Interviewer: The target is the ATP-dependent Clp protease adapter protein ClpS from Planctomycetia.

Its sequence is: MAASDSAVAEPIVRPIAKKPAPKRPPRYNVILWDDPIHTYDYVIEMMQRLFHHSAIEALKIAEEVDMKGRAVCYTTSKEVAELKRDQIQAYGSDPHSSSPNGSMSASIEPTTA

The starting antibody Fv, numbered sequentially along each chain, is: VH: QVQLVQSGAEVKKPGSSVKVSCKASGGVLIIYIISWVRQAPGQGLEWMGWILSFKGKTNYAQKFQGRVIITADESSNTAYMELNSLKSEDTAVYYCAKSPLLMRLGGTSIGIGGFDIWGQGTMVTVSS VL: DIVLTQTPLSLPVSLGDQASISCRSSQSLLDSNGNNRLHWYLQKPGQSPKLLIYKASNRASGVPDRFSGSGSGTDFTLKISRVEAEDLGVYFCSQSLQGPPITFGAGTKLELK

Structure prediction before any mutation:
Amino acid sequence: MAASDSAVAEPIVRPIAKKPAPKRPPRYNVILWDDPIHTYDYVIEMMQRLFHHSAIEALKIAEEVDMKGRAVCYTTSKEVAELKRDQIQAYGSDPHSSSPNGSMSASIEPTTA
Amino acid sequence: QVQLVQSGAEVKKPGSSVKVSCKASGGVLIIYIISWVRQAPGQGLEWMGWILSFKGKTNYAQKFQGRVIITADESSNTAYMELNSLKSEDTAVYYCAKSPLLMRLGGTSIGIGGFDIWGQGTMVTVSS
Amino acid sequence: DIVLTQTPLSLPVSLGDQASISCRSSQSLLDSNGNNRLHWYLQKPGQSPKLLIYKASNRASGVPDRFSGSGSGTDFTLKISRVEAEDLGVYFCSQSLQGPPITFGAGTKLELK
């Protein structure tokens, strides 16, 4: 963290009340990143294979990656998100590309909800 | 397994129109490129045009430009080919065929692969 | 328009023979990605065409390994290592480098002597 520290001394009344929040597991988005090599067919197949998305859901993800440079393709627990990211990055080359450059890129990030 | 099932044979008079349907089953038509190809009796194969339904984009062979209309209906999972101003030389078997979506991410060119699934064909006979 | 010339137009064989069919293109079918946009189909009597080979050398799903495709640029060959009765019919090559229009060869009829 590259934060500057504030040296303002303050008389402290800290809130003492703690409410137990309902325990909710953190949720993580699996992000698929654009590249100029892979085809729509590749992305659609991968989304169906790895995430069991319907054909329409997979198409929407491919279109979003194409148009916006990235898409959330799945939201799940941290450990499952890490596995799915790794599965995307190991999926392999696009057989329909004459110059395959390996797998697409993926990442995870916590949800904002 | 994806299948393409076409509408039945038609007999038409010169100057009229025909509309042939191509219903997909076992798959979702919106993720395919659908082409129409015809074969006159005893002749070879002649490509007419294609549709990319999710972008609403069509492309027609110059020979058919102005006479052919290719459409798709997502709700019925069906593509259509309409050929207007029919002539006797339009007598043929008309096929629909699909190819995978080989358009690259971030690209503008549409790659059409081989036609991996074909409909059974629709005989259209144009006679007076 | 790209013209595809098939030879021979008729190929009489005995069952068990090796068969070889040529497709020559009026211009190179090699795309900017290094793919040969040349495909082979078999049309049996009374049936629609069926894809055998895509992108010059790749067998479509369910196609027996006795079928092989080769060639690049302008010259392409389909070979059948041991002809069976189910292989009889008309073979078409097709190009998808220019679509529109996609074009087909005139066909090669594989028939019994």

Designer: All the structures and binding effects here come from computation, not measurement.

Interviewer: Is VH I30Q expected to increase affinity for the target?

Designer: Yes, an increase is expected, and this becomes the parent sequence. In CDR-H1, isoleucine rests against the target's L59, whereas glutamine lies against I56. That change of partner alone doesn't explain the gain.

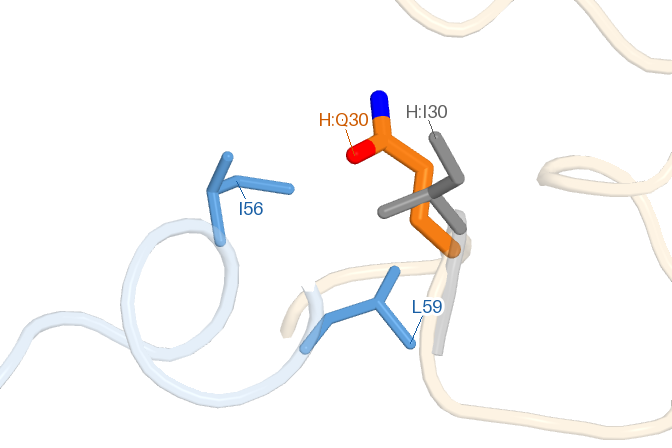
VH I30Q near target I56 and L59, with the old side chain gray, the new one orange and target residues blue. Dashes in these pictures mark polar contacts in a single prediction; the text counts only contacts that most of the models share.

Interviewer: Is VH F54I + VH L102N bad news for binding?

Designer: Yes, very bad news: no reliable complex is predicted. F54 in CDR-H2 covers the target's Y40, L59 and E63, and L102 in CDR-H3 meets its H96. Losing the ring or making the leucine polar could each weaken the packing.

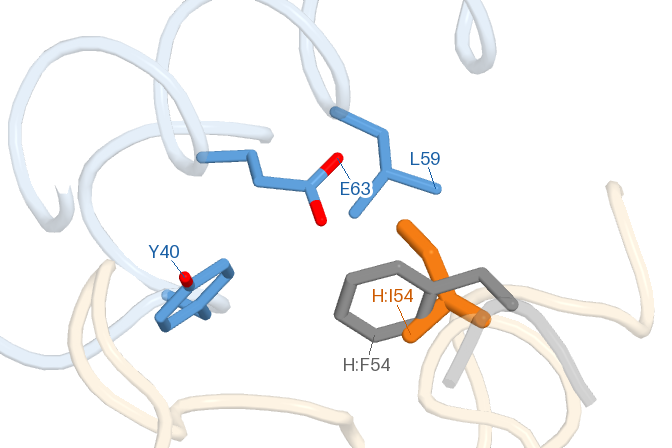
VH F54I, overlaid on the parent's pose, with target Y40, L59 and E63.

Interviewer: Is binding gained or reduced with VH Q30I + VH R104A?

Designer: Reduced, in the prediction. Position 30 returns from the target's I56 to L59, while alanine, like arginine, only grazes the loop around target H38. Undoing the earlier gain may be explanation enough.

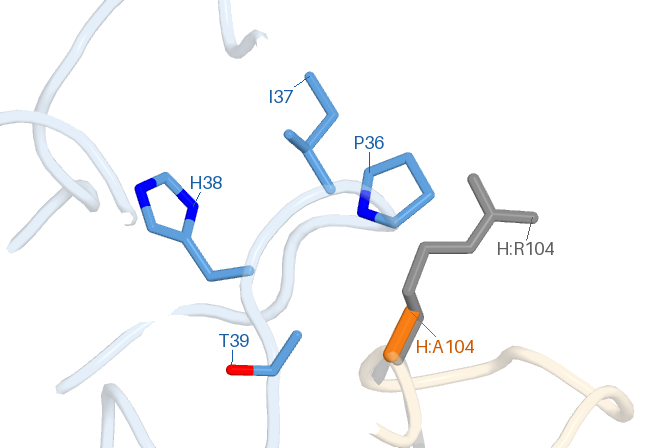
VH R104A beside target P36, I37, H38 and T39.

Interviewer: Does VH L105E + VL N35S compromise binding relative to the parent sequence?

Designer: Yes, severely, with no dependable binding mode predicted. VH L105 nestles among the target's Y40, V43 and M104, and VL N35 hydrogen-bonds to its H96 backbone. Burying a charge in that hydrophobic pocket is probably costly, though the shorter serine may contribute.

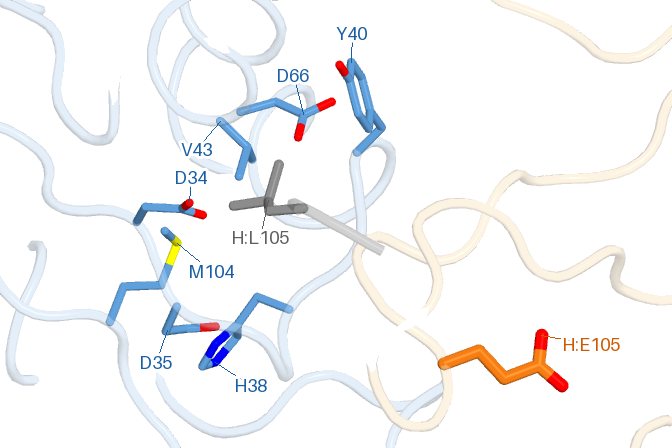
VH L105E, overlaid on the parent's pose, among target D34, D35, H38, Y40, V43, D66 and M104.

Interviewer: Tell me whether the VH R104K variant gains or loses affinity.

Designer: Neither; predicted affinity is about the same, so the parent stays. Both positively charged side chains skim the target from P36 to Y40, and lysine also brushes S97. Such light contact presumably tolerates the swap.

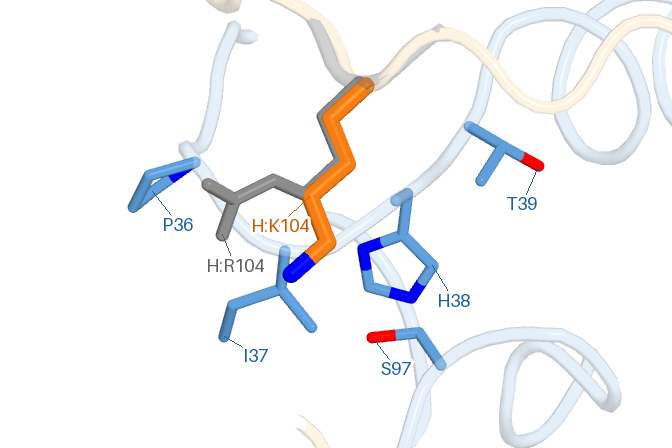
VH R104K near target P36 to T39 and S97.

Interviewer: Is VH F54V + VH R104Y expected to increase affinity?

Designer: No; a large decrease is expected, and the model finds no convincing complex. Valine probably cannot span the target's Y40, L59 and E63 as F54 does. Both variants lacking that ring fare badly, but each carries a second mutation.

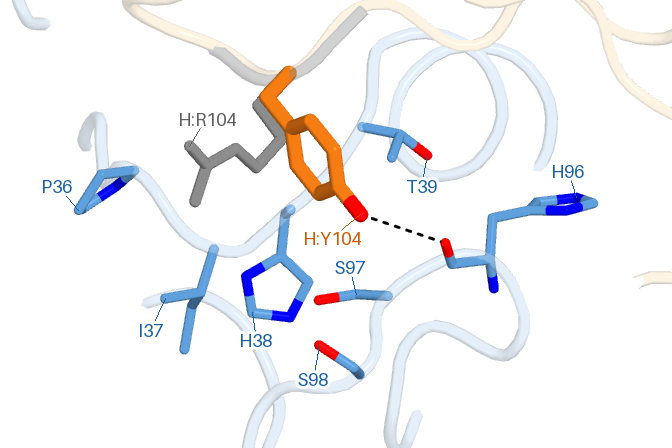
VH R104Y with target P36 to T39 and H96 to S98.

Interviewer: Is VH L105F + VL Y54W bad news for binding?

Designer: No, it's predicted to be good news, and both carry forward. VH F105 lacks leucine's backbone hydrogen bond to target H38, but keeps Y40, V43 and M104 and adds packing with D34, H38, T39, A62, V65 and D66. In the VL framework, Y54 has no lasting contact, while tryptophan reaches the target's P95 and H96. Either larger side chain could supply the gain.

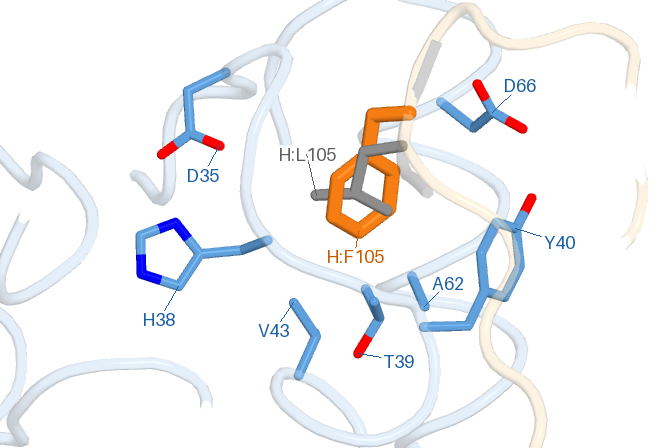
VH L105F among target D35, H38, T39, Y40, V43, A62 and D66.

Interviewer: Is binding gained or reduced with VH Q30Y + VH G106K?

Designer: Greatly reduced, by prediction. Tyrosine touches the target's L59 as well as I56. Lysine keeps glycine's backbone hydrogen bond to target D66 and adds a salt bridge to D34, while VH F105 loses target T39. The new contacts don't explain the drop, though a side chain at 106 might strain the loop.

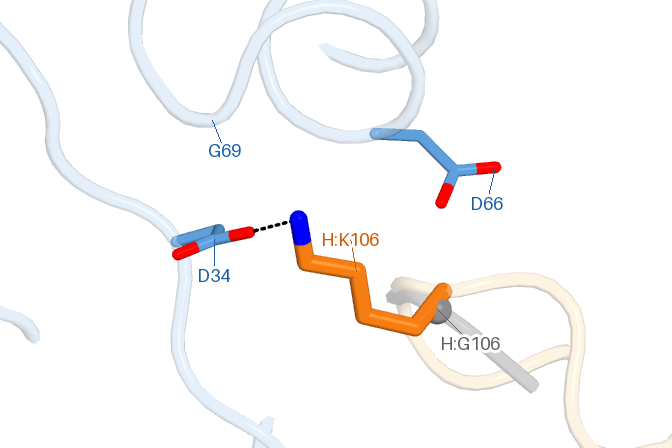
VH G106K near target D34, D66 and G69.

Interviewer: Does VH F105W compromise binding?

Designer: Yes, heavily, in the model. Phenylalanine fills the pocket, whereas tryptophan makes no stable contact and the antibody shifts. VH L101 and M103 find new contacts, but VH V28, I31 and L102 lose the target's I56, A55 and H96, respectively. The larger ring seems harder to accommodate.

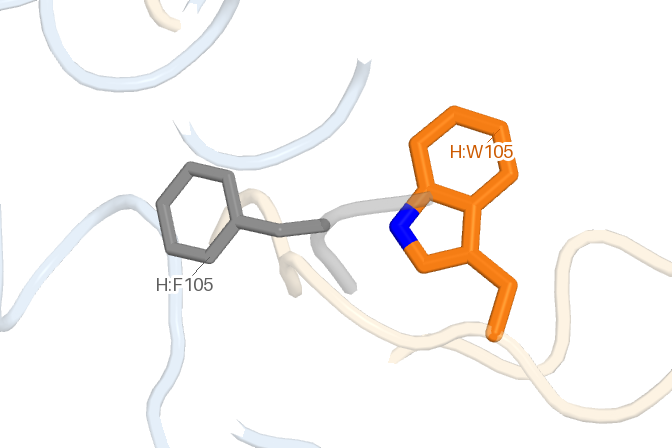
VH F105W, with the parent overlaid on the new pose and no target residue close enough to draw.

Interviewer: Tell me whether the VL N33S variant gains or loses affinity.

Designer: Neither; computed affinity is essentially unchanged, and the parent stays. This CDR-L1 position hydrogen-bonds to the target's S98 through its backbone, which serine does just as asparagine does.

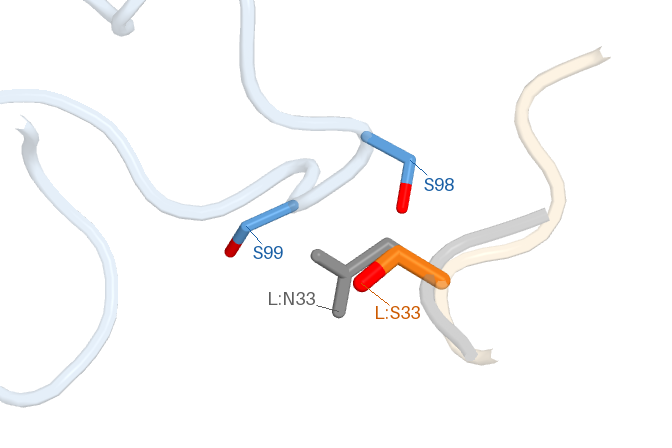
VL N33S beside target S98 and S99.

Interviewer: Is VH M103I + VH R104K expected to increase affinity?

Designer: Yes, an increase is expected, and both join the parent sequence. Isoleucine retains methionine's packing and backbone hydrogen bond with target Y40, and lysine still only skims the surface. R104K alone was neutral in an earlier parent, which points tentatively to isoleucine. Its branched side chain may steady the loop, but the contacts show no clear cause.

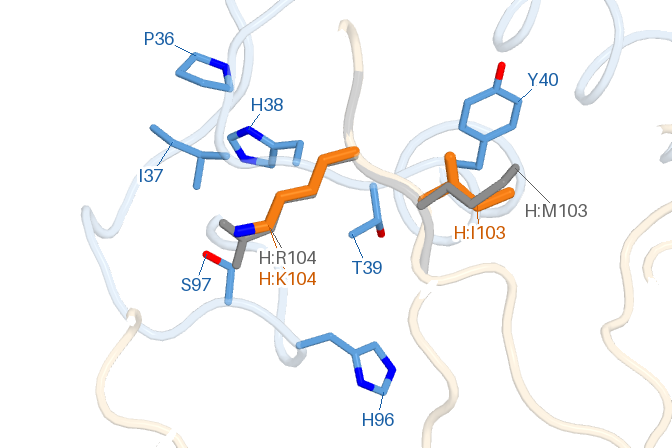
VH M103I + VH R104K with target P36 to Y40, H96 and S97.

Interviewer: Is VH K104Y + VH F105W bad news for binding?

Designer: Yes, the prediction is bad news. Tyrosine turns a glancing contact into packing against target T39 and a hydrogen bond to the H96 backbone. Tryptophan stays in the pocket this time, bonding to the target's D35 and H38 backbones but giving up D34 and T39. It can evidently enter, though perhaps less comfortably than phenylalanine.

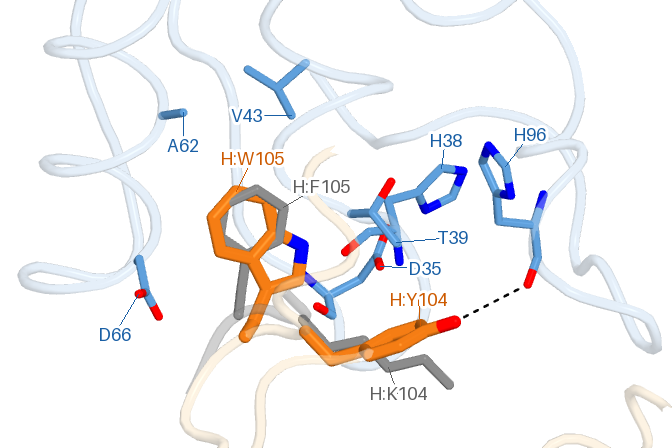
VH K104Y + VH F105W with target D35, H38, T39, V43, A62, D66 and H96.

Interviewer: Is binding gained or reduced with VH S99G + VL G99Y?

Designer: Gained, the model says, and both are kept. Neither position, in CDR-H3 and CDR-L3 respectively, holds the target before or after, but VH P100 now meets target H96. The effect may come indirectly through loop shape, and could belong to either mutation.

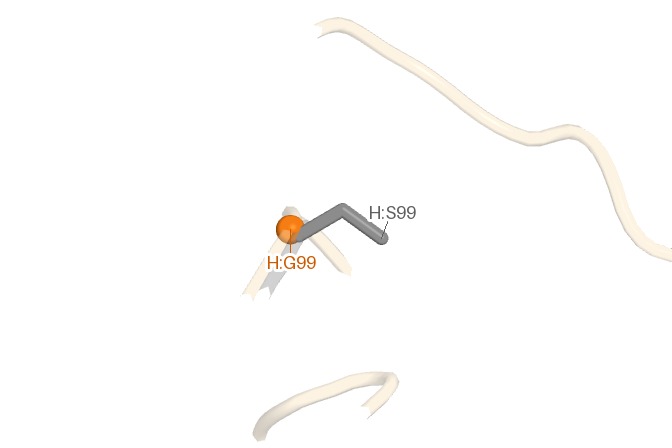
VH S99G, with no target residue close enough to draw.

Interviewer: Does VH L101Y + VH K104Y compromise binding?

Designer: Yes, drastically; no trustworthy complex is predicted. L101 lies against the target's Y40 and forms a backbone hydrogen bond with D41, which a bulky ring might disrupt. Tyrosine at the lightly engaged 104 appears only in losing variants, though never alone.

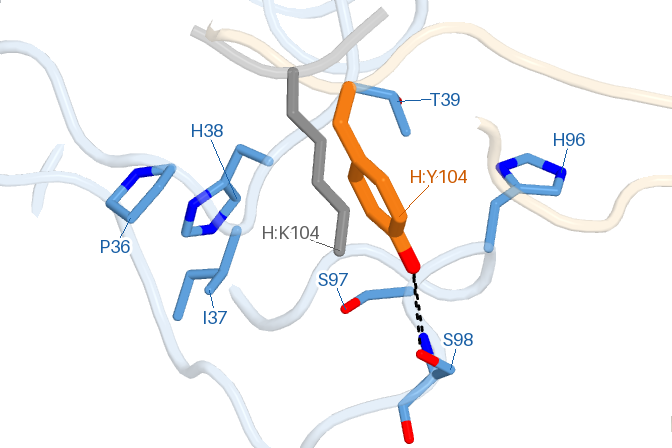
VH K104Y near target P36 to T39 and H96 to S98.

Interviewer: Tell me whether the VH I103V + VH F105H variant gains or loses affinity.

Designer: It loses a great deal of predicted affinity, and its placement becomes uncertain. Valine offers less surface to the target's Y40, and histidine brings a smaller, polar ring to the pocket lined by V43, A62 and V65. Either could loosen CDR-H3.

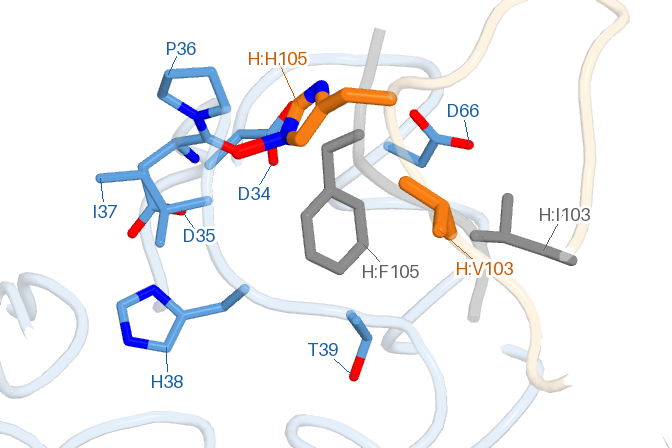
VH I103V + VH F105H with target D34 to T39 and D66.

Interviewer: Is VH F105W + VH G106P expected to increase affinity?

Designer: No; a decrease is expected. Tryptophan keeps phenylalanine's partners and adds target M104. Proline, however, has no backbone NH, and glycine's hydrogen bond to target D66 dwindles to a faint touch. Both mutations may contribute.

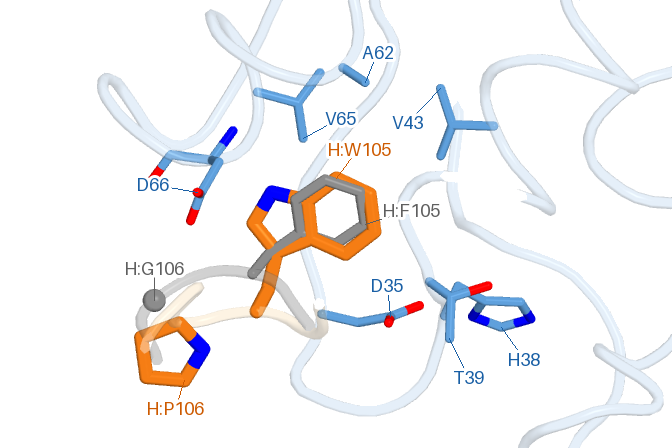
VH F105W + VH G106P with target D35, H38, T39, V43, A62, V65 and D66.

Interviewer: Is VH L102A + VH G106Q bad news for binding?

Designer: Yes, it's predicted to be bad news. Alanine still meets target H96, with less side chain to offer. Glutamine keeps the bond to target D66, hydrogen-bonds to D34 and leans on P36, while VH F105 trades target D34 for M104 and a backbone bond to H38. Again, added contacts at 106 bring no net benefit.

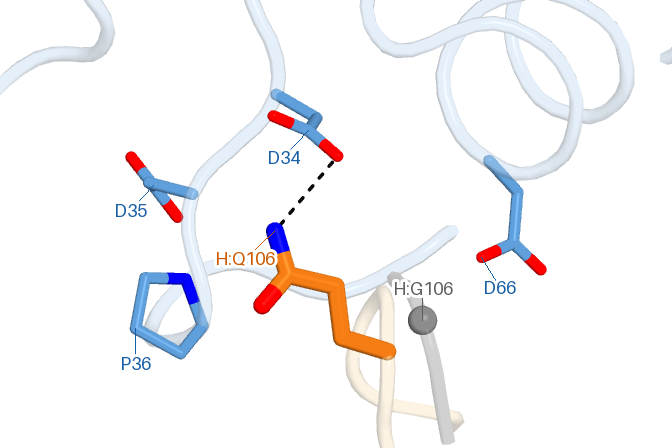
VH G106Q beside target D34, D35, P36 and D66.

Interviewer: Which design is best overall?

Designer: The one carrying VH I30Q + S99G + M103I + R104K + L105F and VL Y54W + G99Y. It is predicted to bind far better than the start, with a confidently modelled interface.

Its sequence is: VH: QVQLVQSGAEVKKPGSSVKVSCKASGGVLQIYIISWVRQAPGQGLEWMGWILSFKGKTNYAQKFQGRVIITADESSNTAYMELNSLKSEDTAVYYCAKGPLLIKFGGTSIGIGGFDIWGQGTMVTVSS VL: DIVLTQTPLSLPVSLGDQASISCRSSQSLLDSNGNNRLHWYLQKPGQSPKLLIWKASNRASGVPDRFSGSGSGTDFTLKISRVEAEDLGVYFCSQSLQYPPITFGAGTKLELK

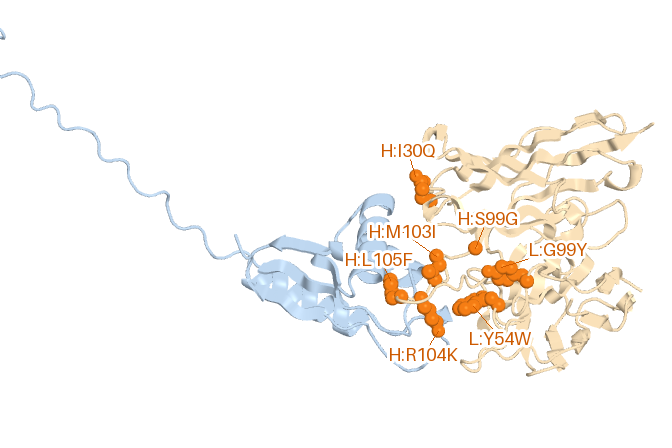
The final complex, with the target pale blue, the binder pale orange and side chains that differ from the start as orange spheres.

Interviewer: What does this target want from a binder?

Designer: The predictions favor a CDR-H3 that seats phenylalanine at VH 105 in the pocket around the target's Y40, V43, A62 and V65. Around it, VH L101, I103 and G106 make backbone hydrogen bonds to target D41, Y40 and D66. VH 104 accepts lysine or arginine.

On the target's helices, they favor an aromatic VH F54 over Y40, L59 and E63, hydrophobic VH V28 and I31 near A55, and VH Q30 against I56. The target's P95 and H96 patch is covered by VH P100 and L102 with VL W54 and K55.

Avoid tryptophan at VH 105. Polar or charged residues there, smaller residues at VH 54 or 102, tyrosine at VH 101 or 104, and replacements for VH G106 also look unfavorable, although that evidence comes from paired mutations.